# Mutating a minibinder against ribulose-phosphate 3-epimerase

The most distinctive residue at this site on bacterial ribulose-phosphate 3-epimerase was a loop phenylalanine, surrounded by side chains from helices 2 and 3 of a 69-residue minibinder. All structures and binding effects here were computed rather than measured, so they may be mistaken.

Target sequence: MKIVPAILTEQLETLRNTLKTAEEFTDYVQIDFMDGLFVPSKSISPKELDGIKTTLACEAHIMVEKPEQYLTELKSFGFKRIIFHYEGDAHPKSVITAIREQGIQAGMAINPETDISEMEDFVSQLDSVLFLSVHPGFYGSTFIPSVLGKIQKFRQIYPATEIGIDGGVGLDNLLRIKASGVNYACVGSRIFLSDDPAGSYREFEVRALGK

Starting binder: DIIERAKALLDSKDPDVVKQMYNLFQEVKKRRAESGDGDEESEEVRKLREEFREVFPEFFRRHGLDAYR

The predicted pose of the binder on its target:
């Protein structure tokens, strides 16, 4: 299981500084985007990324109603993967096709209440599936343990699909998360708001290697 | 009224308060989906969404969820 540092901010300068910090200890991050419509809060928009540079490989987790509106800016930034939500206002197959036609990996995220049966028609076209373990837009809230059962069921049906988990990941639940069959876990504030982001990242990685 | 219910959650000690607020937000999204023709929301729904949005910063602060701001 891999640890993916996740960046969520409302301010462009905070994004720039956080990317520079992450470059010191990792080569891959997730950047979260919120539009204030799919979720109640707004983050920095993909349309504001012009002039931001990084050596990191990045994936975008877009909590937005209409993911197709941002594909040009996300491509221009150089994202390796775009993860959009099933519960948004778009037709999932159209969004997957549009992402993959840009040469970008397509991922789909599902909310804690969304059943895996809703994804049945899309899984074969996806490069990854991201399970939210908090309600999207409510970061800092309590980890939802029932999502682990949903992940275990998904892994039994789809043994090869890349699976991520996002929300409320900590050292105390990391081994239960690993046992569910995920390939990666997203960790945000516990890395970037710690006194030592690089040390916190290494601690998560060491724990993820444990049994 | 959705706004009155959202404001009642500001001081709620219910352990499910986050889920309750999330469900209220989903009700607003459902009204938005039902009220417009594709790309535009009704004036009534826009006002509702804007009033609801004014509650969230205080909700996050009172429930210790504002570390991500």
């Amino acid at each position: 299981m891999k640890i993916v540092p996740a960046i969520l901010t409302e301010q462009l300068e905070t994004l720039r500084n956080t990317l520079k910090t992450a470059e010191e200890f990792t080569d891959y991050v997730q950047i979260d985007f919120m539009d204030g419509l799919f979720v109640p809060s707004k983050s920095i928009s993909p349309k504001e990324l012009d002039g931001i540079k990084t050596t990191l490989a990045c994936e975008a987790h877009i909590m937005v109603e209409k993911p197709e509106q941002y594909l040009t800016e996300l491509k221009s930034f150089g994202f390796k993967r775009i993860i959009f939500h099933y519960e948004g206002d778009a037709h999932p197959k159209s969004v997957i096709t549009a992402i993959r036609e840009q040469g970008i990996q397509a991922g789909m995220a599902i909310n804690p209440e969304t059943d895996i049966s809703e994804m049945e028609d899309f899984v074969s076209q996806l490069d990854s599936v991201l399970f939210l373990s908090v309600h999207p837009g409510f970061y800092g809230s309590t980890f939802i343990p029932s999502v682990l059962g949903k992940i275990q069921k998904f892994r039994q049906i789809y043994p090869a699909t890349e699976i991520g988990i996002d929300g409320g990941v900590g050292l105390d639940n990391l081994l239960r998360i690993k046992a569910s069959g995920v390939n990666y876990a997203c960790v945000g504030s516990r890395i970037f708001l710690s006194d030592d982001p690089a040390g916190s990242y290494r601690e998560f990685e060491v724990r993820a290697l444990g049994k | 009224d959705i706004i009155e219910r959202a404001k009642a959650l500001l001081d709620s000690k219910d352990p499910d308060v986050v889920k309750q607020m999330y469900n209220l937000f989903q009700e607003v999204k459902k009204r938005r989906a039902e009220s417009g023709d594709g790309d535009e929301e009704s004036e009534e729904v826009r006002k509702l969404r804007e009033e609801f949005r004014e509650v969230f910063p205080e909700f996050f602060r009172r429930h210790g969820l504002d570390a991500y701001r």

## Round 1: phenylalanine 25 to tryptophan

Phenylalanine 25 to tryptophan gave a better predicted binder. On helix 2, the phenylalanine had rested against target Phe38, Val39 and Pro40. Tryptophan kept those contacts, reached target Leu37 and hydrogen-bonded to the Phe38 backbone. Its larger ring and NH donor probably suited a loop offering both hydrophobic side chains and accessible backbone. This became the running best.

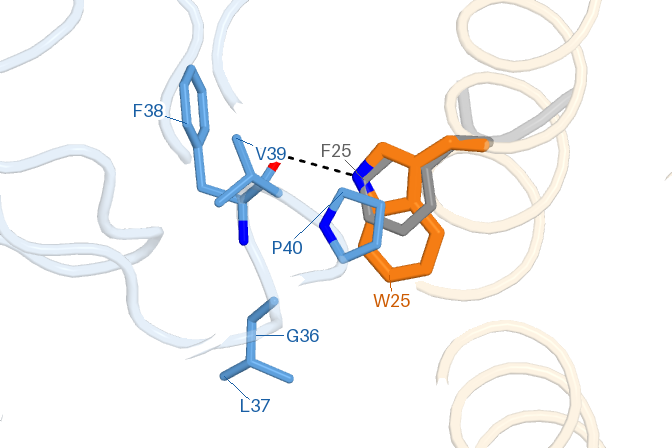
Phenylalanine 25 (gray) to tryptophan (orange), with target Leu37, Phe38, Val39 and Pro40 in blue. Throughout, dashed lines are the polar contacts of just the one model drawn; a bond that most other predictions lack is treated as absent in the text.

## Round 2: tryptophan 25 to phenylalanine, lysine 29 to arginine

With tryptophan 25 to phenylalanine and lysine 29 to arginine, predicted affinity came out about even with the running best. Both positions lost their hydrogen bonds to the target's Phe38 backbone, while Arg29 reached target Glu65 and the Glu87 backbone. Gains may have offset losses, and the pair was not kept.

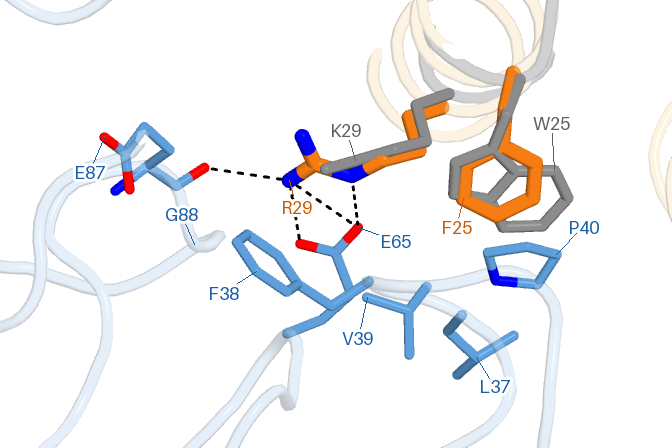
Tryptophan 25 to phenylalanine and lysine 29 to arginine, with target Phe38, Glu65 and Glu87.

## Round 3: tryptophan 25 to leucine

When tryptophan 25 to leucine was modeled, the complex was greatly destabilized. No reliable pose emerged, but leucine's smaller surface and lack of a side-chain donor were plausible causes.

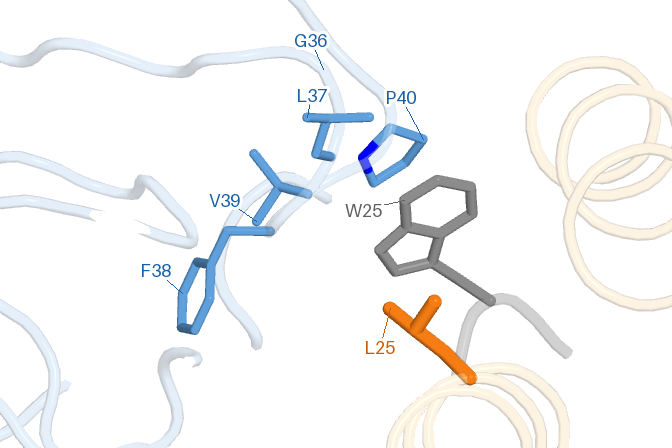
Tryptophan 25 to leucine, beside target Gly36 through Pro40.

## Round 4: tyrosine 22 to isoleucine, arginine 53 to tryptophan

The variant combining tyrosine 22 to isoleucine with arginine 53 to tryptophan was predicted to bind far worse. Binder Tyr22, on helix 2, had hydrogen-bonded to target Asn111 and Glu113, and Arg53, on helix 3, to the target's Pro40 backbone. Without a trustworthy new pose, neither mutation could be singled out.

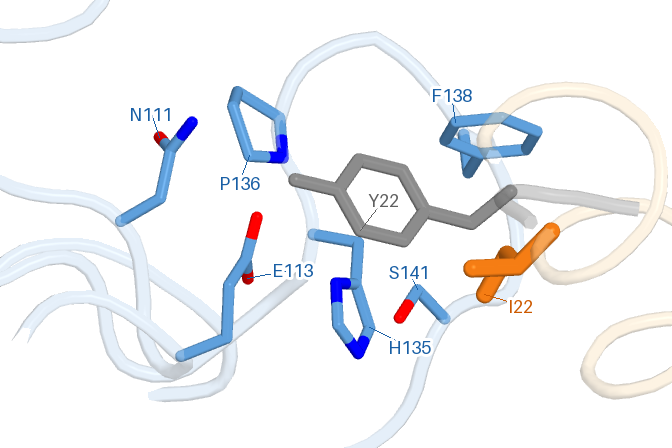
Tyrosine 22 to isoleucine, with target Asn111, Glu113 and Phe138.

## Round 5: arginine 53 to glutamine, phenylalanine 59 to valine

Arginine 53 to glutamine and phenylalanine 59 to valine were evaluated together, and computed binding was weaker than for the running best. Gln53 hydrogen-bonded to the target backbone at Gly36 and Pro40, but Val59, also on helix 3, lost the old ring's contact with target Phe138. That gap seemed the likelier cause.

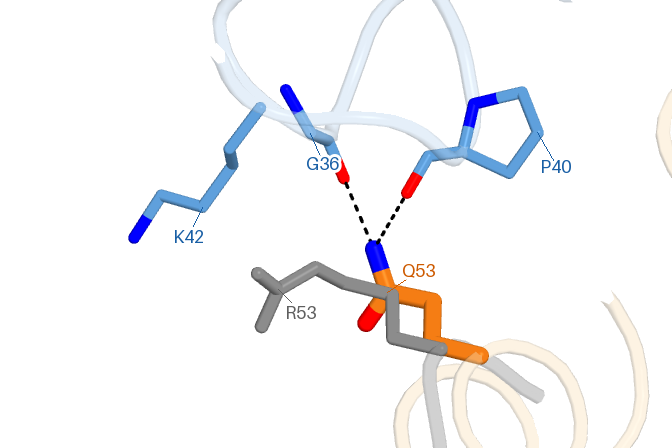
Arginine 53 to glutamine, with target Gly36, Pro40 and Lys42.

## Round 6: tyrosine 22 to phenylalanine, phenylalanine 59 to aspartate

Tyrosine 22 to phenylalanine plus phenylalanine 59 to aspartate made a far worse predicted binder. Phe22 preserved the ring's packing but had no hydroxyl for target Asn111 and Glu113. Asp59 lost hold of target Phe138, and the binder shifted. Either loss could have mattered.

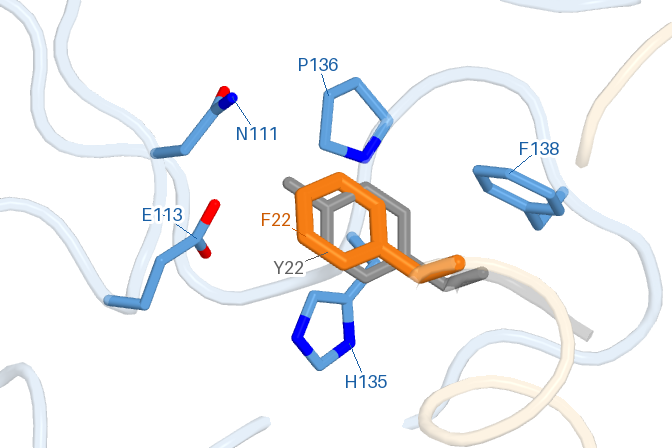
Tyrosine 22 to phenylalanine, near target Asn111, Glu113 and His135.

## Round 7: tyrosine 68 to glycine

The predicted affinity of the tyrosine 68 to glycine variant came out roughly level with the running best, which stayed in place. This binder loop residue had only grazed target Tyr139, Gly140 and Ser189, so there was probably little to lose. Glycine made a backbone hydrogen bond to Ser189.

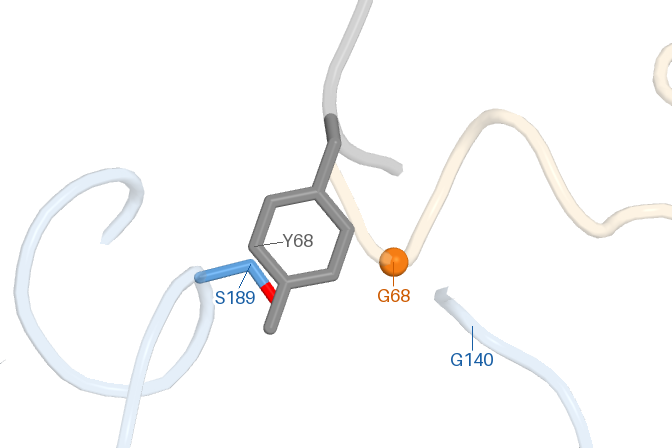
Tyrosine 68 to glycine near target Gly140 and Ser189, with the old binder laid onto the new pose.

## Round 8: arginine 32 to glutamate

Modeling arginine 32 to glutamate left the complex much less stable. From helix 2, arginine had leaned on target Leu37 and formed a salt bridge with target Glu65. Glutamate lost both and brought a negative charge close to Glu65, suggesting repulsion on top of lost packing.

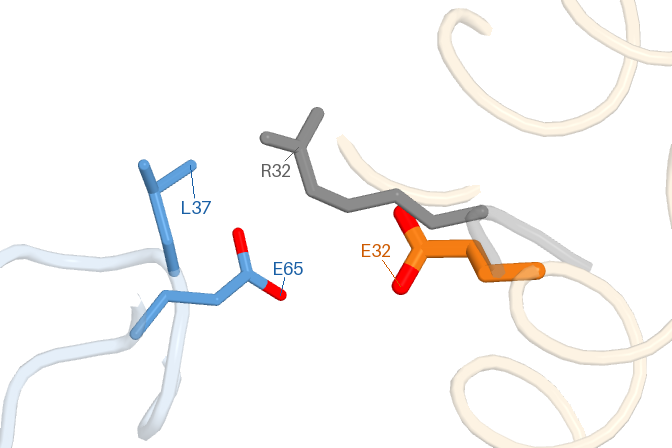
Arginine 32 to glutamate, with target Leu37 and Glu65.

## Round 9: tyrosine 68 to threonine

The tyrosine 68 to threonine variant was expected to bind about as well as the running best, and was not kept. Threonine traded the tyrosine's glancing contacts for a light touch on target Leu8, again suggesting that this side chain contributed little.

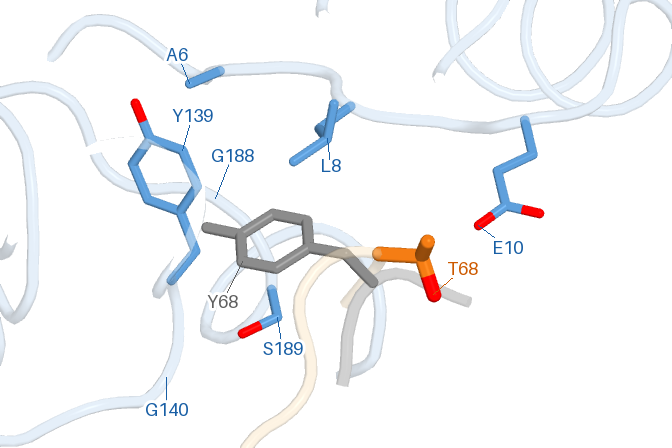
Tyrosine 68 to threonine, with target Leu8, Tyr139 and Ser189.

## Round 10: phenylalanine 59 to aspartate, leucine 65 to alanine

Phenylalanine 59 to aspartate was evaluated with leucine 65 to alanine, and predicted binding was far weaker. Asp59 again failed to engage target Phe138, whose ring was probably a poor partner for a small, charged group. In the binder's loop, Ala65 gave up leucine's contact with target Ser141 and only brushed Leu8 and Ser189. The pose also moved, further blurring each mutation's share.

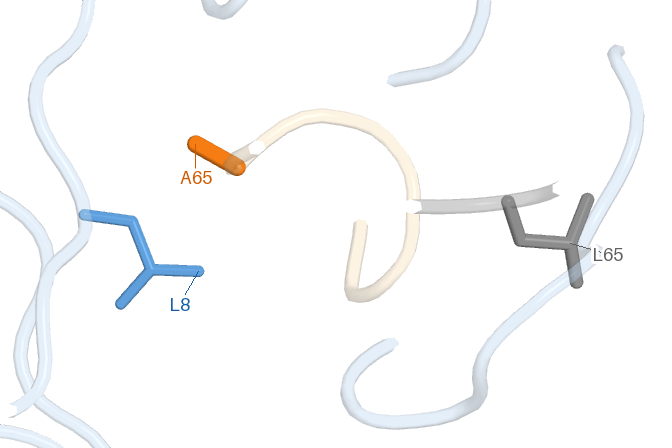
Leucine 65 to alanine near target Leu8, with the old binder superimposed on the new pose.

## Round 11: tyrosine 22 to arginine, leucine 65 to glycine

Tyrosine 22 to arginine with leucine 65 to glycine yielded a much poorer binder in the model. Arg22 hydrogen-bonded to target His135 and still touched Phe138, but lost Asn111, Glu113 and Pro136. Gly65 had no side chain to reach target Ser141. The new bond apparently could not cover the combined losses.

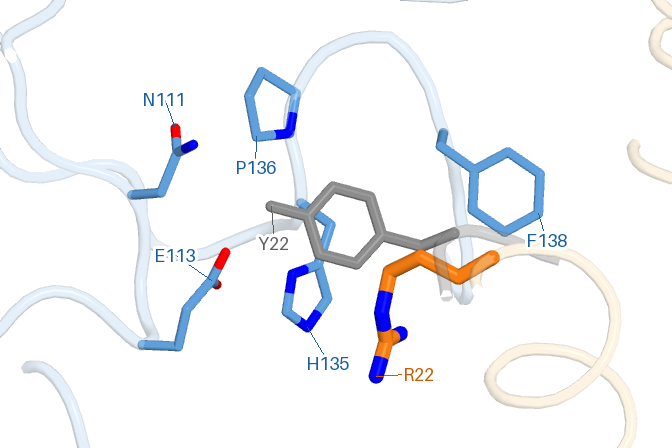
Tyrosine 22 to arginine, with target Glu113, His135 and Phe138.

## Round 12: valine 18 to isoleucine, arginine 32 to leucine

With valine 18 to isoleucine and arginine 32 to leucine, computed affinity fell far behind the running best. Binder Val18, on helix 2, had sat against target Phe138 and Ser141. Isoleucine might have crowded that spot, and leucine could not form the salt bridge to target Glu65, but no dependable pose was available to check either idea.

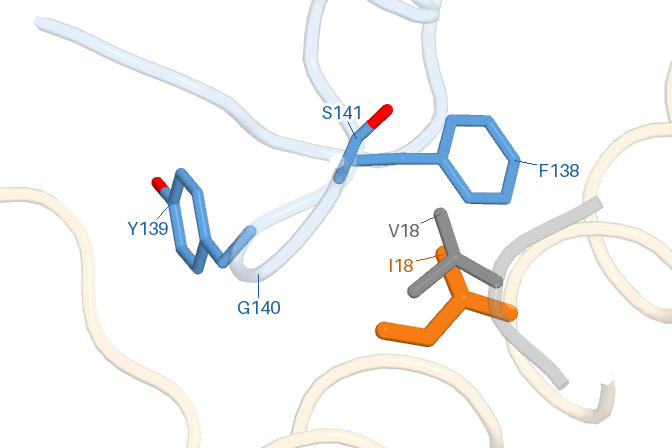
Valine 18 to isoleucine, beside target Phe138 through Ser141.

## Round 13: tyrosine 22 to glutamate

When tyrosine 22 to glutamate was modeled, the complex was strongly destabilized. Glutamate hydrogen-bonded to target His135, but lost the bonds to Asn111 and Glu113 and put a like charge beside the latter. This single mutation isolated position 22, where a neutral ring with a hydroxyl appeared much better suited than an acid.

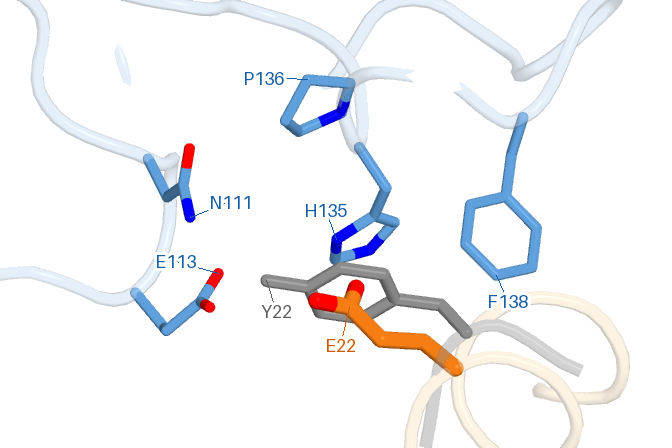
Tyrosine 22 to glutamate, with target Asn111, Glu113 and His135.

## Round 14: arginine 49 to histidine, leucine 65 to histidine

The variant carrying arginine 49 to histidine and leucine 65 to histidine was predicted to bind far worse. His49, on helix 3, still met target Leu37, whereas His65 lost target Ser141. The binder shifted, and its Asp39 lost a salt bridge to target Lys66. The contacts did not reveal which mutation drove this.

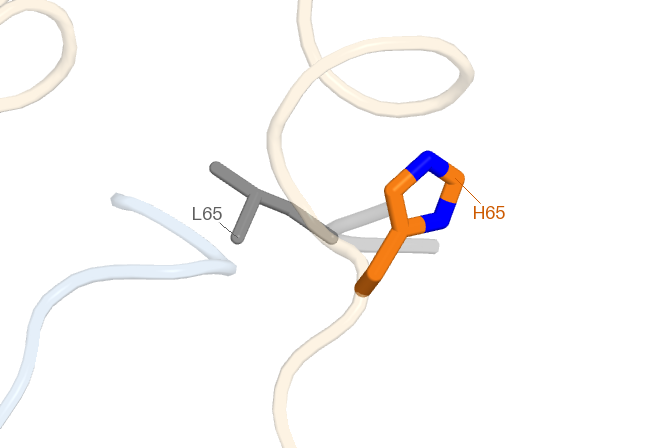
Leucine 65 to histidine, with no target residue near enough to draw.

## Round 15: lysine 29 to arginine, glycine 36 to leucine

Lysine 29 to arginine and glycine 36 to leucine were evaluated together, and predicted binding was stronger than for the running best. On helix 2, Arg29 stayed against target Phe38, swapped lysine's hydrogen bond to that backbone for one to the Glu87 backbone, and took over the Glu65 salt bridge from binder Arg32.

The binder's loop position 36 went from no lasting contact to grazing target Asp89. Arginine's broad, charged tip seemed the likelier contributor, though neither mutation was tested alone. Both were carried forward.

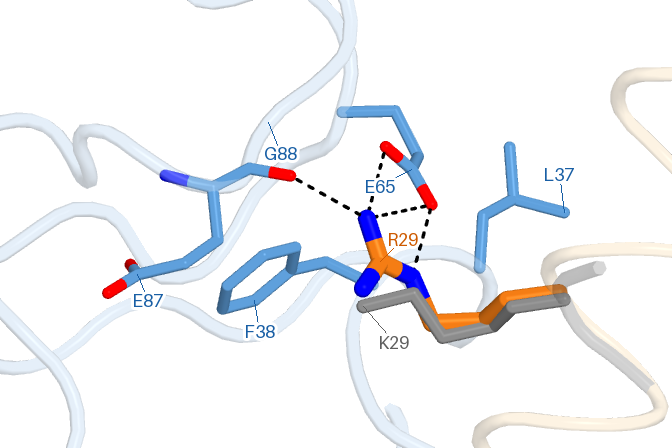
Lysine 29 to arginine, with target Phe38, Glu65 and Glu87.

## Round 16: arginine 53 to glutamine, phenylalanine 60 to leucine

Arginine 53 to glutamine plus phenylalanine 60 to leucine gave a better predicted binder, and both were kept. Gln53 retained the hydrogen bond to the target's Pro40 backbone, added one to its Gly36 backbone and removed a positive charge near target Lys42. Leu60 gave up packing against target Phe138 and Tyr139 and only skimmed target Ser41. Glutamine's gains may have outweighed that loss, whereas in round 5 they apparently could not offset losing binder Phe59.

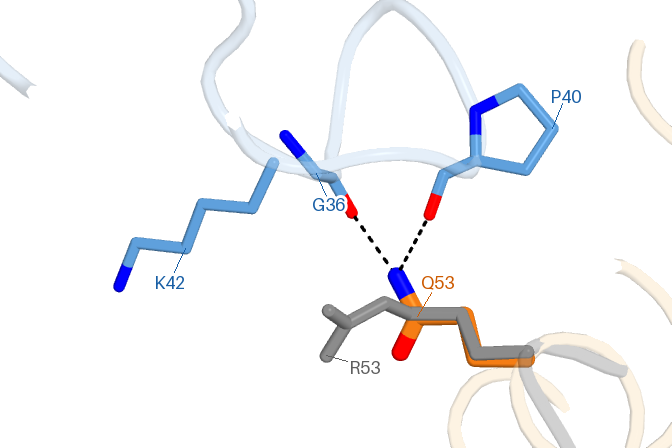
Arginine 53 to glutamine, beside target Gly36, Pro40 and Lys42.

## The overall best

The round 16 design ranked best, with predicted binding far better than the start. It carried Trp25, Arg29, Leu36, Gln53 and Leu60.

Final binder: DIIERAKALLDSKDPDVVKQMYNLWQEVRKRRAESLDGDEESEEVRKLREEFQEVFPEFLRRHGLDAYR

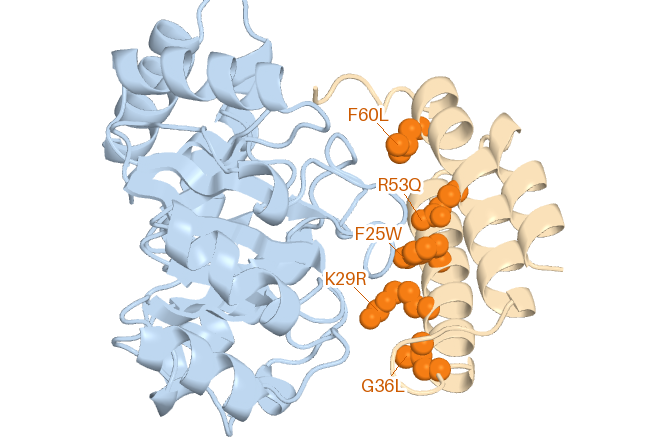
The final complex, with the target pale blue, the binder pale orange and side chains differing from the start as orange spheres.

## What this target wanted

The predictions favored a hydrophobic cradle for target Phe138, built from binder Val18, Met21, Tyr22, Phe56 and Phe59, with the tyrosine hydroxyl reaching target Asn111 and Glu113. Along the target's Leu37 to Pro40 loop, they favored packing combined with hydrogen bonds to the backbone: a large aromatic donor at binder position 25 and, probably, a neutral amide at 53. Arginines at binder positions 29 and 32 suited the area around target Glu65.

The models argued against acids at binder positions 22 and 32, and against leucine at 25. Every variant replacing binder Phe59 or Leu65 also fared worse, though always alongside another mutation, so keeping those hydrophobic side chains looked prudent. Binder position 68 tolerated much smaller residues.